# Editing an antibody Fv against an ATP synthase epsilon subunit

The target is the epsilon subunit of the F0F1-type ATP synthase from *Candidatus* Carsonella, or possibly one domain of it. The binding site lies mostly on strands and mixes hydrophobic side chains with charged ones.

Target sequence: MNVFIISEYNEVFYSDINLVRLFFNKNSFSVMNNHVPTIGRISVISFKKKDKIYLYCLKNAHFIQKKNFLNIICDNYELL

Starting Fv: VH: EVQLLESGGGLVQPGGSLRLSCAASGFTFNDYDMNWVRQAPGKGLEWVSSIIRKVGITYYADSLKGRFTISRDNSKNTLYLQMNSLRAEDTAVYYCARRLQLRIDIWGQGTLVTVSS VL: QSVLTQPPSASGTPGQRVTISCTGTSSDGGDPDDASWYQQLPGTAPKLLIYGATKRASGVPNRFSGSKSGTSASLAISGLRSEDFADYYCGTHDFARNTFVFGGGTRLEIK

This is the structural model for those sequences.
Amino acid sequence: MNVFIISEYNEVFYSDINLVRLFFNKNSFSVMNNHVPTIGRISVISFKKKDKIYLYCLKNAHFIQKKNFLNIICDNYELL
Amino acid sequence: EVQLLESGGGLVQPGGSLRLSCAASGFTFNDYDMNWVRQAPGKGLEWVSSIIRKVGITYYADSLKGRFTISRDNSKNTLYLQMNSLRAEDTAVYYCARRLQLRIDIWGQGTLVTVSS
Amino acid sequence: QSVLTQPPSASGTPGQRVTISCTGTSSDGGDPDDASWYQQLPGTAPKLLIYGATKRASGVPNRFSGSKSGTSASLAISGLRSEDFADYYCGTHDFARNTFVFGGGTRLEIK
Repeated sequence: MNVFIISEYNEVFYSDINLVRLFFNKNSFSVMNNHVPTIGRISVISFKKKDKIYLYCLKNAHFIQKKNFLNIICDNYELL
Repeated sequence: EVQLLESGGGLVQPGGSLRLSCAASGFTFNDYDMNWVRQAPGKGLEWVSSIIRKVGITYYADSLKGRFTISRDNSKNTLYLQMNSLRAEDTAVYYCARRLQLRIDIWGQGTLVTVSS
Repeated sequence: QSVLTQPPSASGTPGQRVTISCTGTSSDGGDPDDASWYQQLPGTAPKLLIYGATKRASGVPNRFSGSKSGTSASLAISGLRSEDFADYYCGTHDFARNTFVFGGGTRLEIK
């Protein structure tokens, strides 16, 4: 799956992601390729690429998941 | 130089409670995920819990069934494990452990918890 | 959840080479590419030896090496010494569950 995070000032893209965990208000769920199309609020995202875990804190973020794309629109993001 | 020092172990009766502490030094505590790992006498290593850096998200082994709570105080560089409803099978040495990405890179000396009538 | 299988014991003679296997069953996150190895000397805390399947932790002698093949990771110890008597654990992160999993451990005896 492909993960795209965009804010007013910055953007970042990751390809070949197998599983993404999404967190909002201490609730979480996972998204994989061909997940049912979903839209929602999000505050933290985590995923693994190769030998590294990526953990992002997101401000006022929404995600749109469809097919093999996960698109995140936010005010700001920070890699932790 | 990097050190993790556990304390708070001891003898406790079944159904009792105990709080473990781990004092961290020599590194920027808030930049690391922290873990508890336990080892029953004569047995292997069992991961207990993790707490994620900065955002404080927590994870637990399924075997704990909500009896344990991991927490951290970043202003005191201290990791905690609150253990409630203790059982004989919780008897173990409890290790404080620092997580770096996909590995556990620093371990404390451990503190013994004995749950016995 | 991921399960890591190790032989319960291994043995070798001083100066020889021994290999300890770690075989994972993973539905969603356990990957031999992410294996880490830990040494626990008698009466002591564990110590990181290998991470990322093949990379040595700082201060670990070159005679300790890691490898991977298919669903398995391996720890090799060459030039065996009496101080290598210890329990050895593999470990991996289960990303789907955000848990960490250890193998059952392998006790290495030096004869």

All structures and binding outcomes here are computational predictions, and none has been measured. HC and LC denote the antibody's heavy and light chains, each numbered sequentially.

In the starting model, CDR-H2 meets target Phe23, Val44 and Leu80, while CDR-H3 lies against target Asp51, Lys52 and Ile53. CDR-L3 covers a patch that includes target Arg21 and Lys48. Each candidate is built from, and compared with, the best design so far, called the working design.

## LC Ala96→Ser

With LC Ala96→Ser, predicted affinity is far lower. The backbone of this CDR-L3 alanine hydrogen-bonds to target Arg21. Serine could in principle do the same, but the candidate cannot be placed reliably on the target, leaving the loss unexplained.

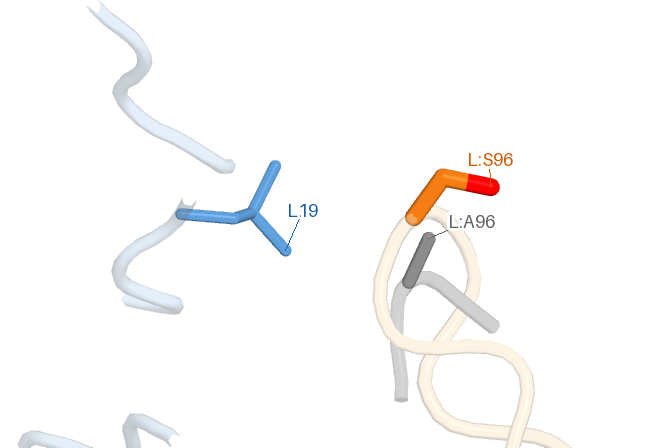
LC Ala96→Ser near target Leu19, with the old side chain in gray, the new one in orange and the target in blue. In every panel, a dashed line is a polar contact in that particular model; only those that persist from model to model count as bonds in the text.

## HC Arg53→Phe + LC Phe95→Ile

This pair is predicted to bind far more weakly. HC Arg53 in CDR-H2 hydrogen-bonds to the backbone of target Leu80, and LC Phe95 in CDR-L3 rests on target Leu19, Arg21, Ser46, Phe47, Lys48 and Ile53. A phenyl ring cannot replace arginine's hydrogen bond, but without a dependable model of the complex, neither edit can be singled out.

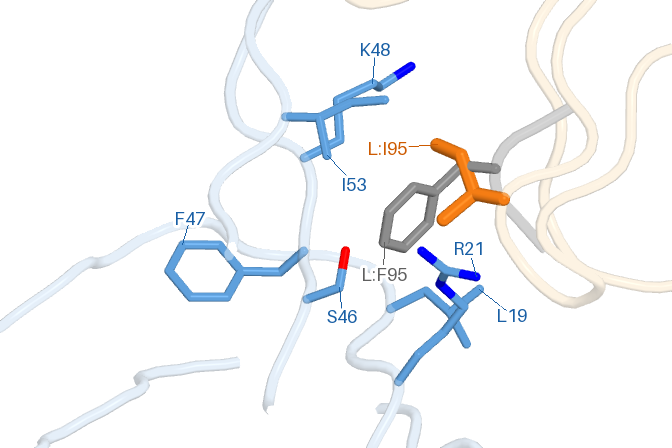
LC Phe95→Ile among target Leu19, Arg21, Ser46, Phe47, Lys48 and Ile53.

## HC Leu102→Phe + LC His93→Leu

Together these edits come out far ahead in the prediction. In CDR-H3, HC Leu102 touches target Asp51 and Ile53, and phenylalanine extends that reach to target Lys48 and Lys52, plausibly because a broad ring suits the lysines' hydrocarbon stems. LC Leu93 in CDR-L3 only grazes target Ile53, against which histidine packed.

Elsewhere, HC Arg53 gains packing with target Leu55, and HC Gln101 with target Ile53. The credit cannot be divided, and both edits enter the working design.

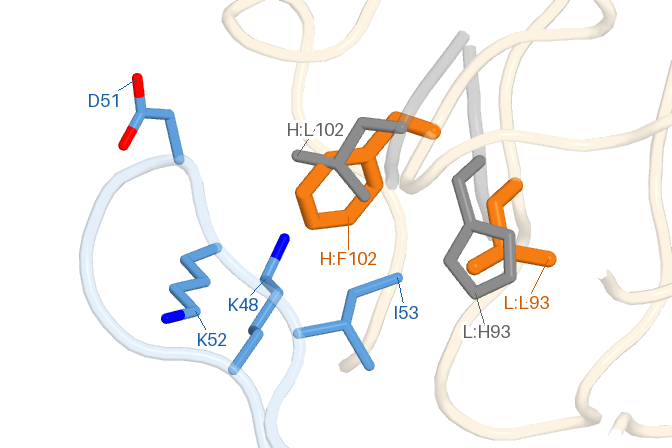
HC Leu102→Phe + LC His93→Leu beside target Lys48, Asp51, Lys52 and Ile53.

## LC Phe95→Leu + LC Asn98→Asp

The candidate with both CDR-L3 edits is predicted to bind more tightly. LC Leu95 covers less than phenylalanine did, retaining target Lys48 and Ile53. LC Asp98 lies against target Arg21, as asparagine did, and adds a salt bridge to it. LC Ala96 also gains a backbone hydrogen bond to target Ser30. The new polar contacts may outweigh the lost packing, although neither edit is tested alone. Both are carried forward.

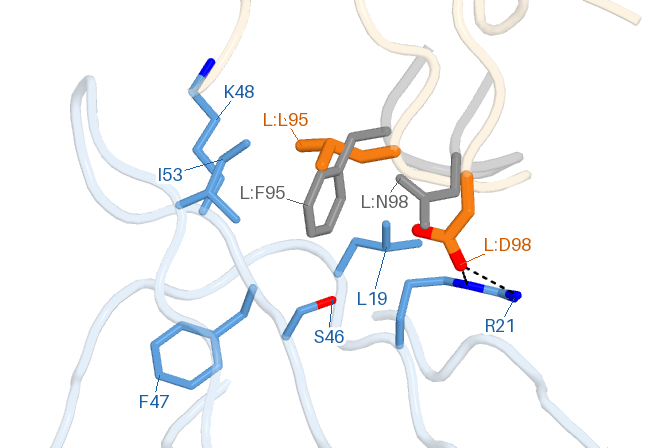
LC Phe95→Leu + LC Asn98→Asp with target residues including Arg21, Lys48 and Ile53.

## HC Ile57→Trp + LC Leu95→Gln

This combination underperforms severely in silico and yields no trustworthy complex. In the working design, HC Ile57 of CDR-H2 sits against target Phe23 and Val44, and LC Leu95 against target Lys48 and Ile53. Tryptophan may crowd the first patch, or glutamine may be too polar for the second.

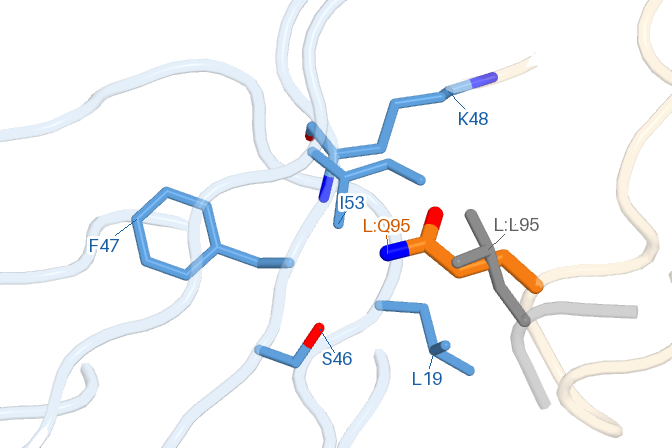
LC Leu95→Gln near target Leu19, Ser46, Phe47, Lys48 and Ile53.

## LC Asp34→Phe

LC Asp34→Phe is predicted to be very harmful. The CDR-L1 aspartate forms a salt bridge with target Lys48, which an uncharged ring cannot do. That loss, perhaps with crowding, is a likely cause, though the candidate's placement is uncertain.

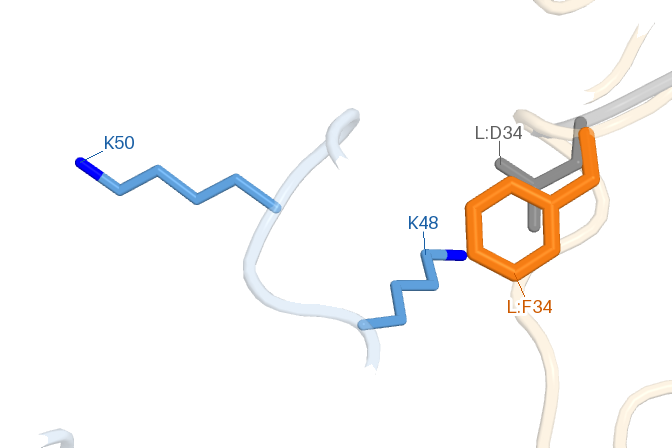
LC Asp34→Phe laid onto the earlier design's pose, near target Lys48 and Lys50.

## HC Tyr59→Leu

Predicted affinity is higher with HC Tyr59→Leu. By this stage the CDR-H2 tyrosine only brushes target Arg21, and leucine makes no lasting contact with the target, so the contacts do not explain the gain. The edit joins the working design.

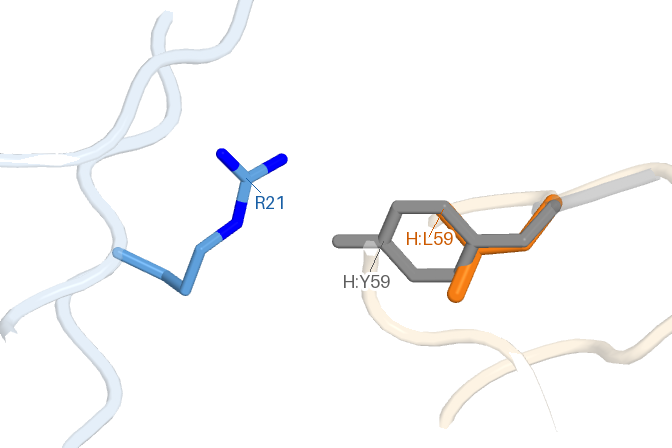
HC Tyr59→Leu near target Arg21.

## LC Asp34→Arg

This charge reversal comes out far behind in the prediction. The salt bridge to target Lys48 disappears and the antibody sits differently, with LC Arg34 touching target Ile73 and pairing with target Asp75. Taken with the phenylalanine result, this suggests that the position needs a negative charge facing the lysine.

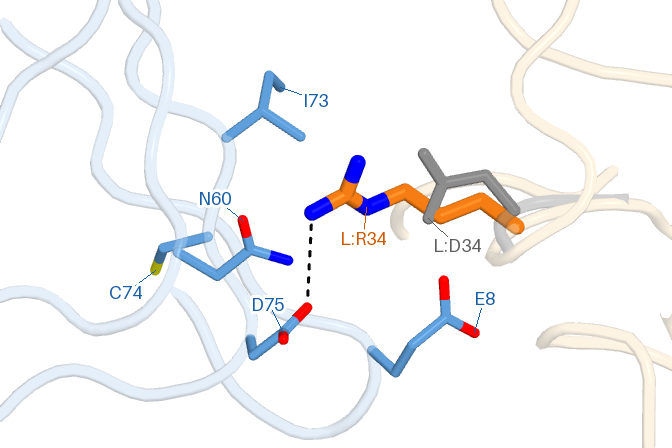
LC Asp34→Arg, with the old binder laid onto the new pose, near target residues including Ile73 and Asp75.

## HC Leu100→Asp

HC Leu100→Asp is predicted to be harmless but brings no clear gain, so leucine stays. Neither side chain holds a steady contact with the target, which may explain why this CDR-H3 position tolerates such different chemistry.

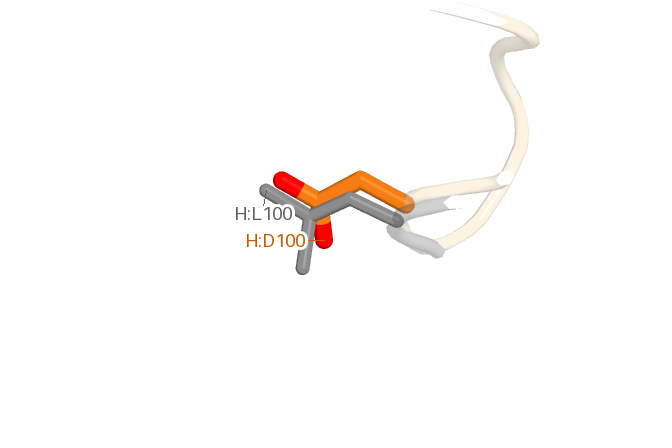
HC Leu100→Asp, with no target residue close enough to draw.

## HC Phe102→Tyr

The tyrosine candidate is predicted to bind more weakly. It keeps phenylalanine's contacts with target Lys48, Lys52 and Ile53 and adds target Asp51, which the working design's ring no longer reaches. LC Leu93 also settles against target Ile53. The added contacts do not account for the decline, though the hydroxyl may be costly to bury.

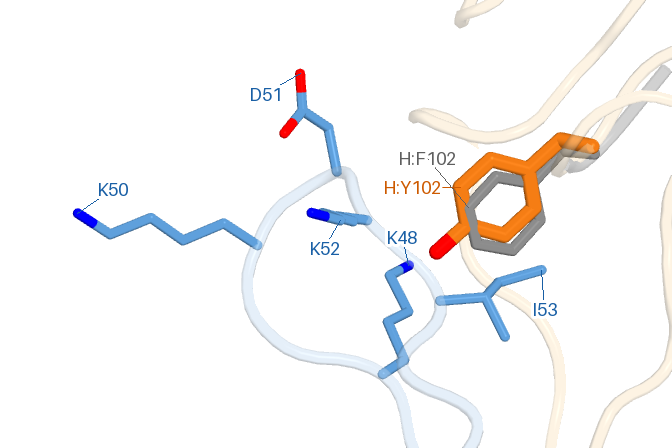
HC Phe102→Tyr beside target Lys48, Lys50, Asp51, Lys52 and Ile53.

## LC Leu93→Arg + LC Leu95→Tyr

Predicted affinity is much lower for this pair, and no reliable binding mode emerges. Both leucines lie near target Ile53, and LC Leu95 also touches target Lys48. Extra bulk and positive charge may fit poorly there. Ring size alone is a doubtful explanation, since LC position 95 earlier accommodated phenylalanine.

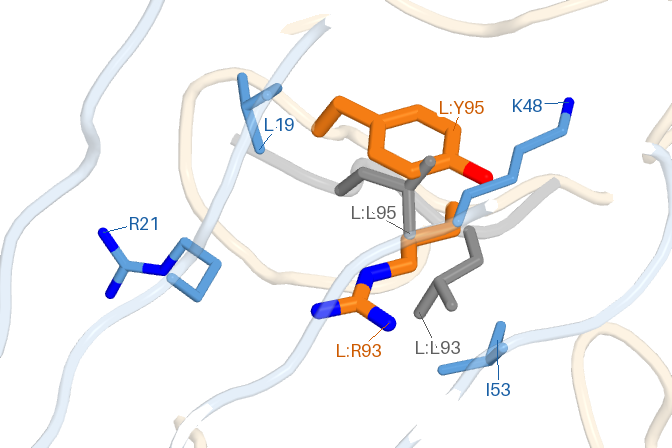
LC Leu93→Arg + LC Leu95→Tyr laid onto the earlier design's pose, near target Leu19, Arg21, Lys48 and Ile53.

## HC Gln101→Thr + LC Asp31→Val

These edits underperform by a wide margin in silico. HC Gln101 in CDR-H3 packs against target Lys52 and Ile53 and hydrogen-bonds to the latter's backbone, whereas the shorter threonine keeps only the isoleucine packing. In CDR-L1, valine removes the salt bridge from LC Asp31 to target Lys48. The antibody shifts, and HC Phe102 loses touch with target Lys52. Either edit could contribute.

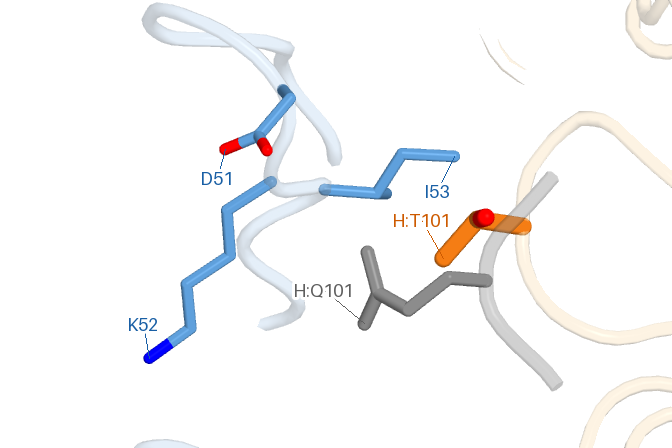
HC Gln101→Thr beside target Asp51, Lys52 and Ile53.

## LC Pro32→Ile

LC Pro32→Ile leaves predicted affinity about the same and is not kept. Neither CDR-L1 residue engages the target steadily, but the neighboring LC Asp31 loses its salt bridge to target Lys48. That bridge may therefore be dispensable, which hints that HC Gln101 mattered more in the previous candidate.

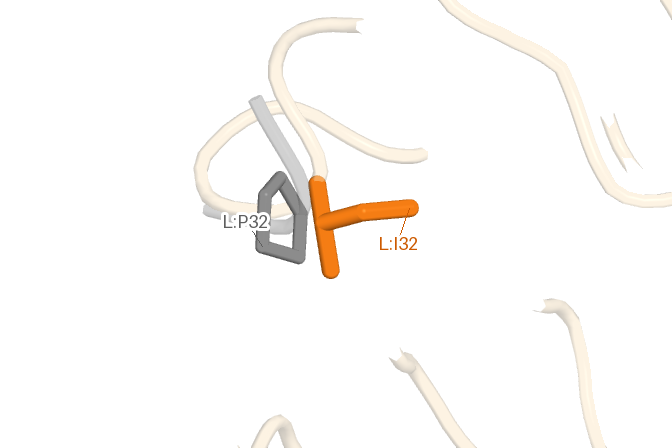
LC Pro32→Ile, with no target residue within drawing range.

## HC Phe102→Tyr + LC Asp98→Tyr

The double tyrosine candidate comes out behind in the prediction. HC Tyr102 retains target Ile53 but loses target Lys48 and Lys52. LC Tyr98 trades the salt bridge with target Arg21 for packing against target Phe23 and Ser46. HC Ile52 also reaches target Phe23, while LC Ala96 loses its hydrogen bond to target Ser30. Because HC Phe102→Tyr is unfavorable alone, the LC edit's share is unclear.

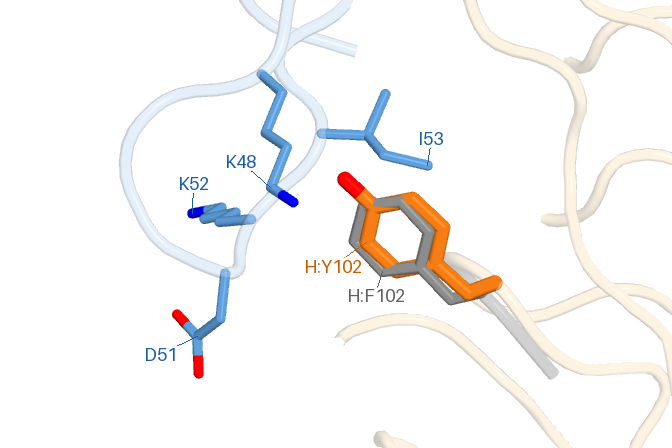
HC Phe102→Tyr near target Lys48, Asp51, Lys52 and Ile53.

## HC Lys54→Phe

This CDR-H2 edit is predicted to be harmful. Lysine and phenylalanine both rest against target Leu80, so the contacts offer no clear reason.

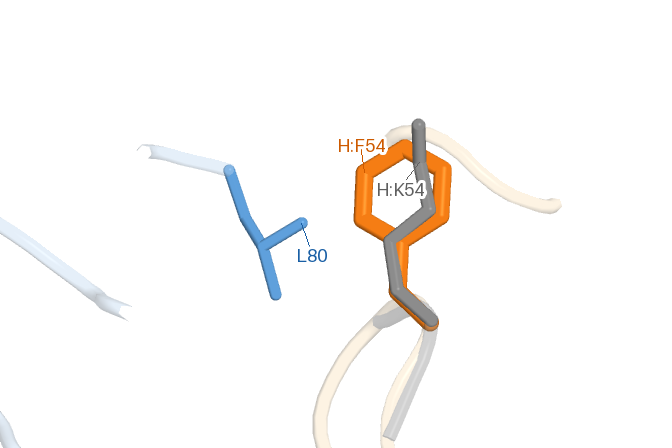
HC Lys54→Phe beside target Leu80.

## HC Arg53→Thr + LC Asp31→Gln

With these edits, the antibody is predicted to bind much more weakly. HC Thr53 gives up arginine's packing against target Leu55 and its hydrogen bond to the backbone of target Leu80, probably for lack of reach. LC Gln31 merely skims target Lys48, aspartate's salt-bridge partner, and HC Val55 loses contact with target Cys57. New packing between HC Ile52 and target Leu55, and a salt bridge from HC Lys54 to target Glu78, apparently fail to compensate.

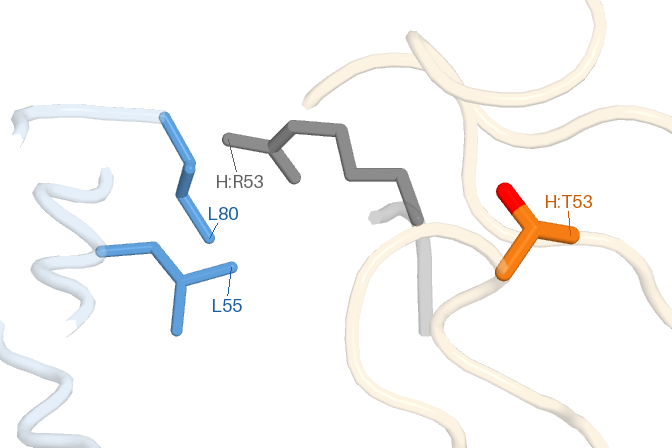
HC Arg53→Thr near target Leu55 and Leu80.

## The resulting design

The best design carries HC Tyr59→Leu + HC Leu102→Phe + LC His93→Leu + LC Phe95→Leu + LC Asn98→Asp. It is predicted to bind far more tightly than the starting Fv, and its interface is modelled with confidence.

Final Fv: VH: EVQLLESGGGLVQPGGSLRLSCAASGFTFNDYDMNWVRQAPGKGLEWVSSIIRKVGITLYADSLKGRFTISRDNSKNTLYLQMNSLRAEDTAVYYCARRLQFRIDIWGQGTLVTVSS VL: QSVLTQPPSASGTPGQRVTISCTGTSSDGGDPDDASWYQQLPGTAPKLLIYGATKRASGVPNRFSGSKSGTSASLAISGLRSEDFADYYCGTLDLARDTFVFGGGTRLEIK

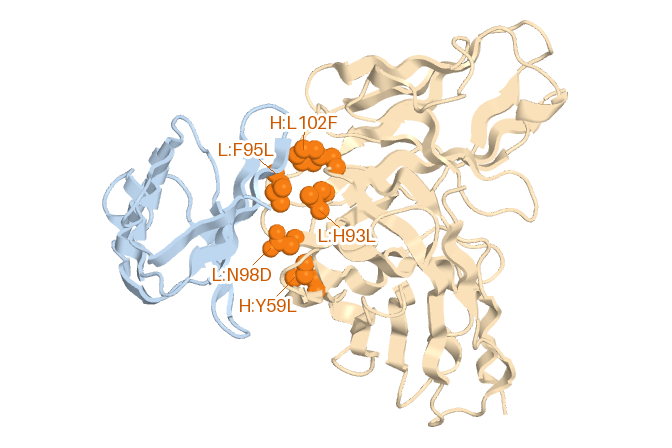
The whole final complex, with the target in pale blue, the binder in pale orange and the side chains that differ from the start as orange spheres.

## What this target wants from a binder

The predictions favor nonpolar packing around target Ile53 and the stems of target Lys48 and Lys52, supplied by HC Phe102 and LC Leu95. Alongside them, HC Gln101 offers a polar side chain and a hydrogen bond to the target's backbone. In CDR-H2, they favor aliphatic HC Val55 and Ile57 over target Phe23, Val44 and Cys57, with long, basic HC Arg53 and Lys54 at target Leu80. Leucine is preferred to tyrosine at HC position 59.

Complementary charges complete the modelled interface: LC Asp34 faces target Lys48, LC Asp98 faces target Arg21, and the unedited LC Lys55 faces target Asp51. The bridge from LC Asp31 appears less important.

Single edits argue against phenylalanine or arginine at LC 34, serine at LC 96, tyrosine at HC 102 and phenylalanine at HC 54. Paired edits caution, less specifically, against shortening HC Arg53 or Gln101, enlarging HC Ile57, or placing polar groups at LC 93 and 95.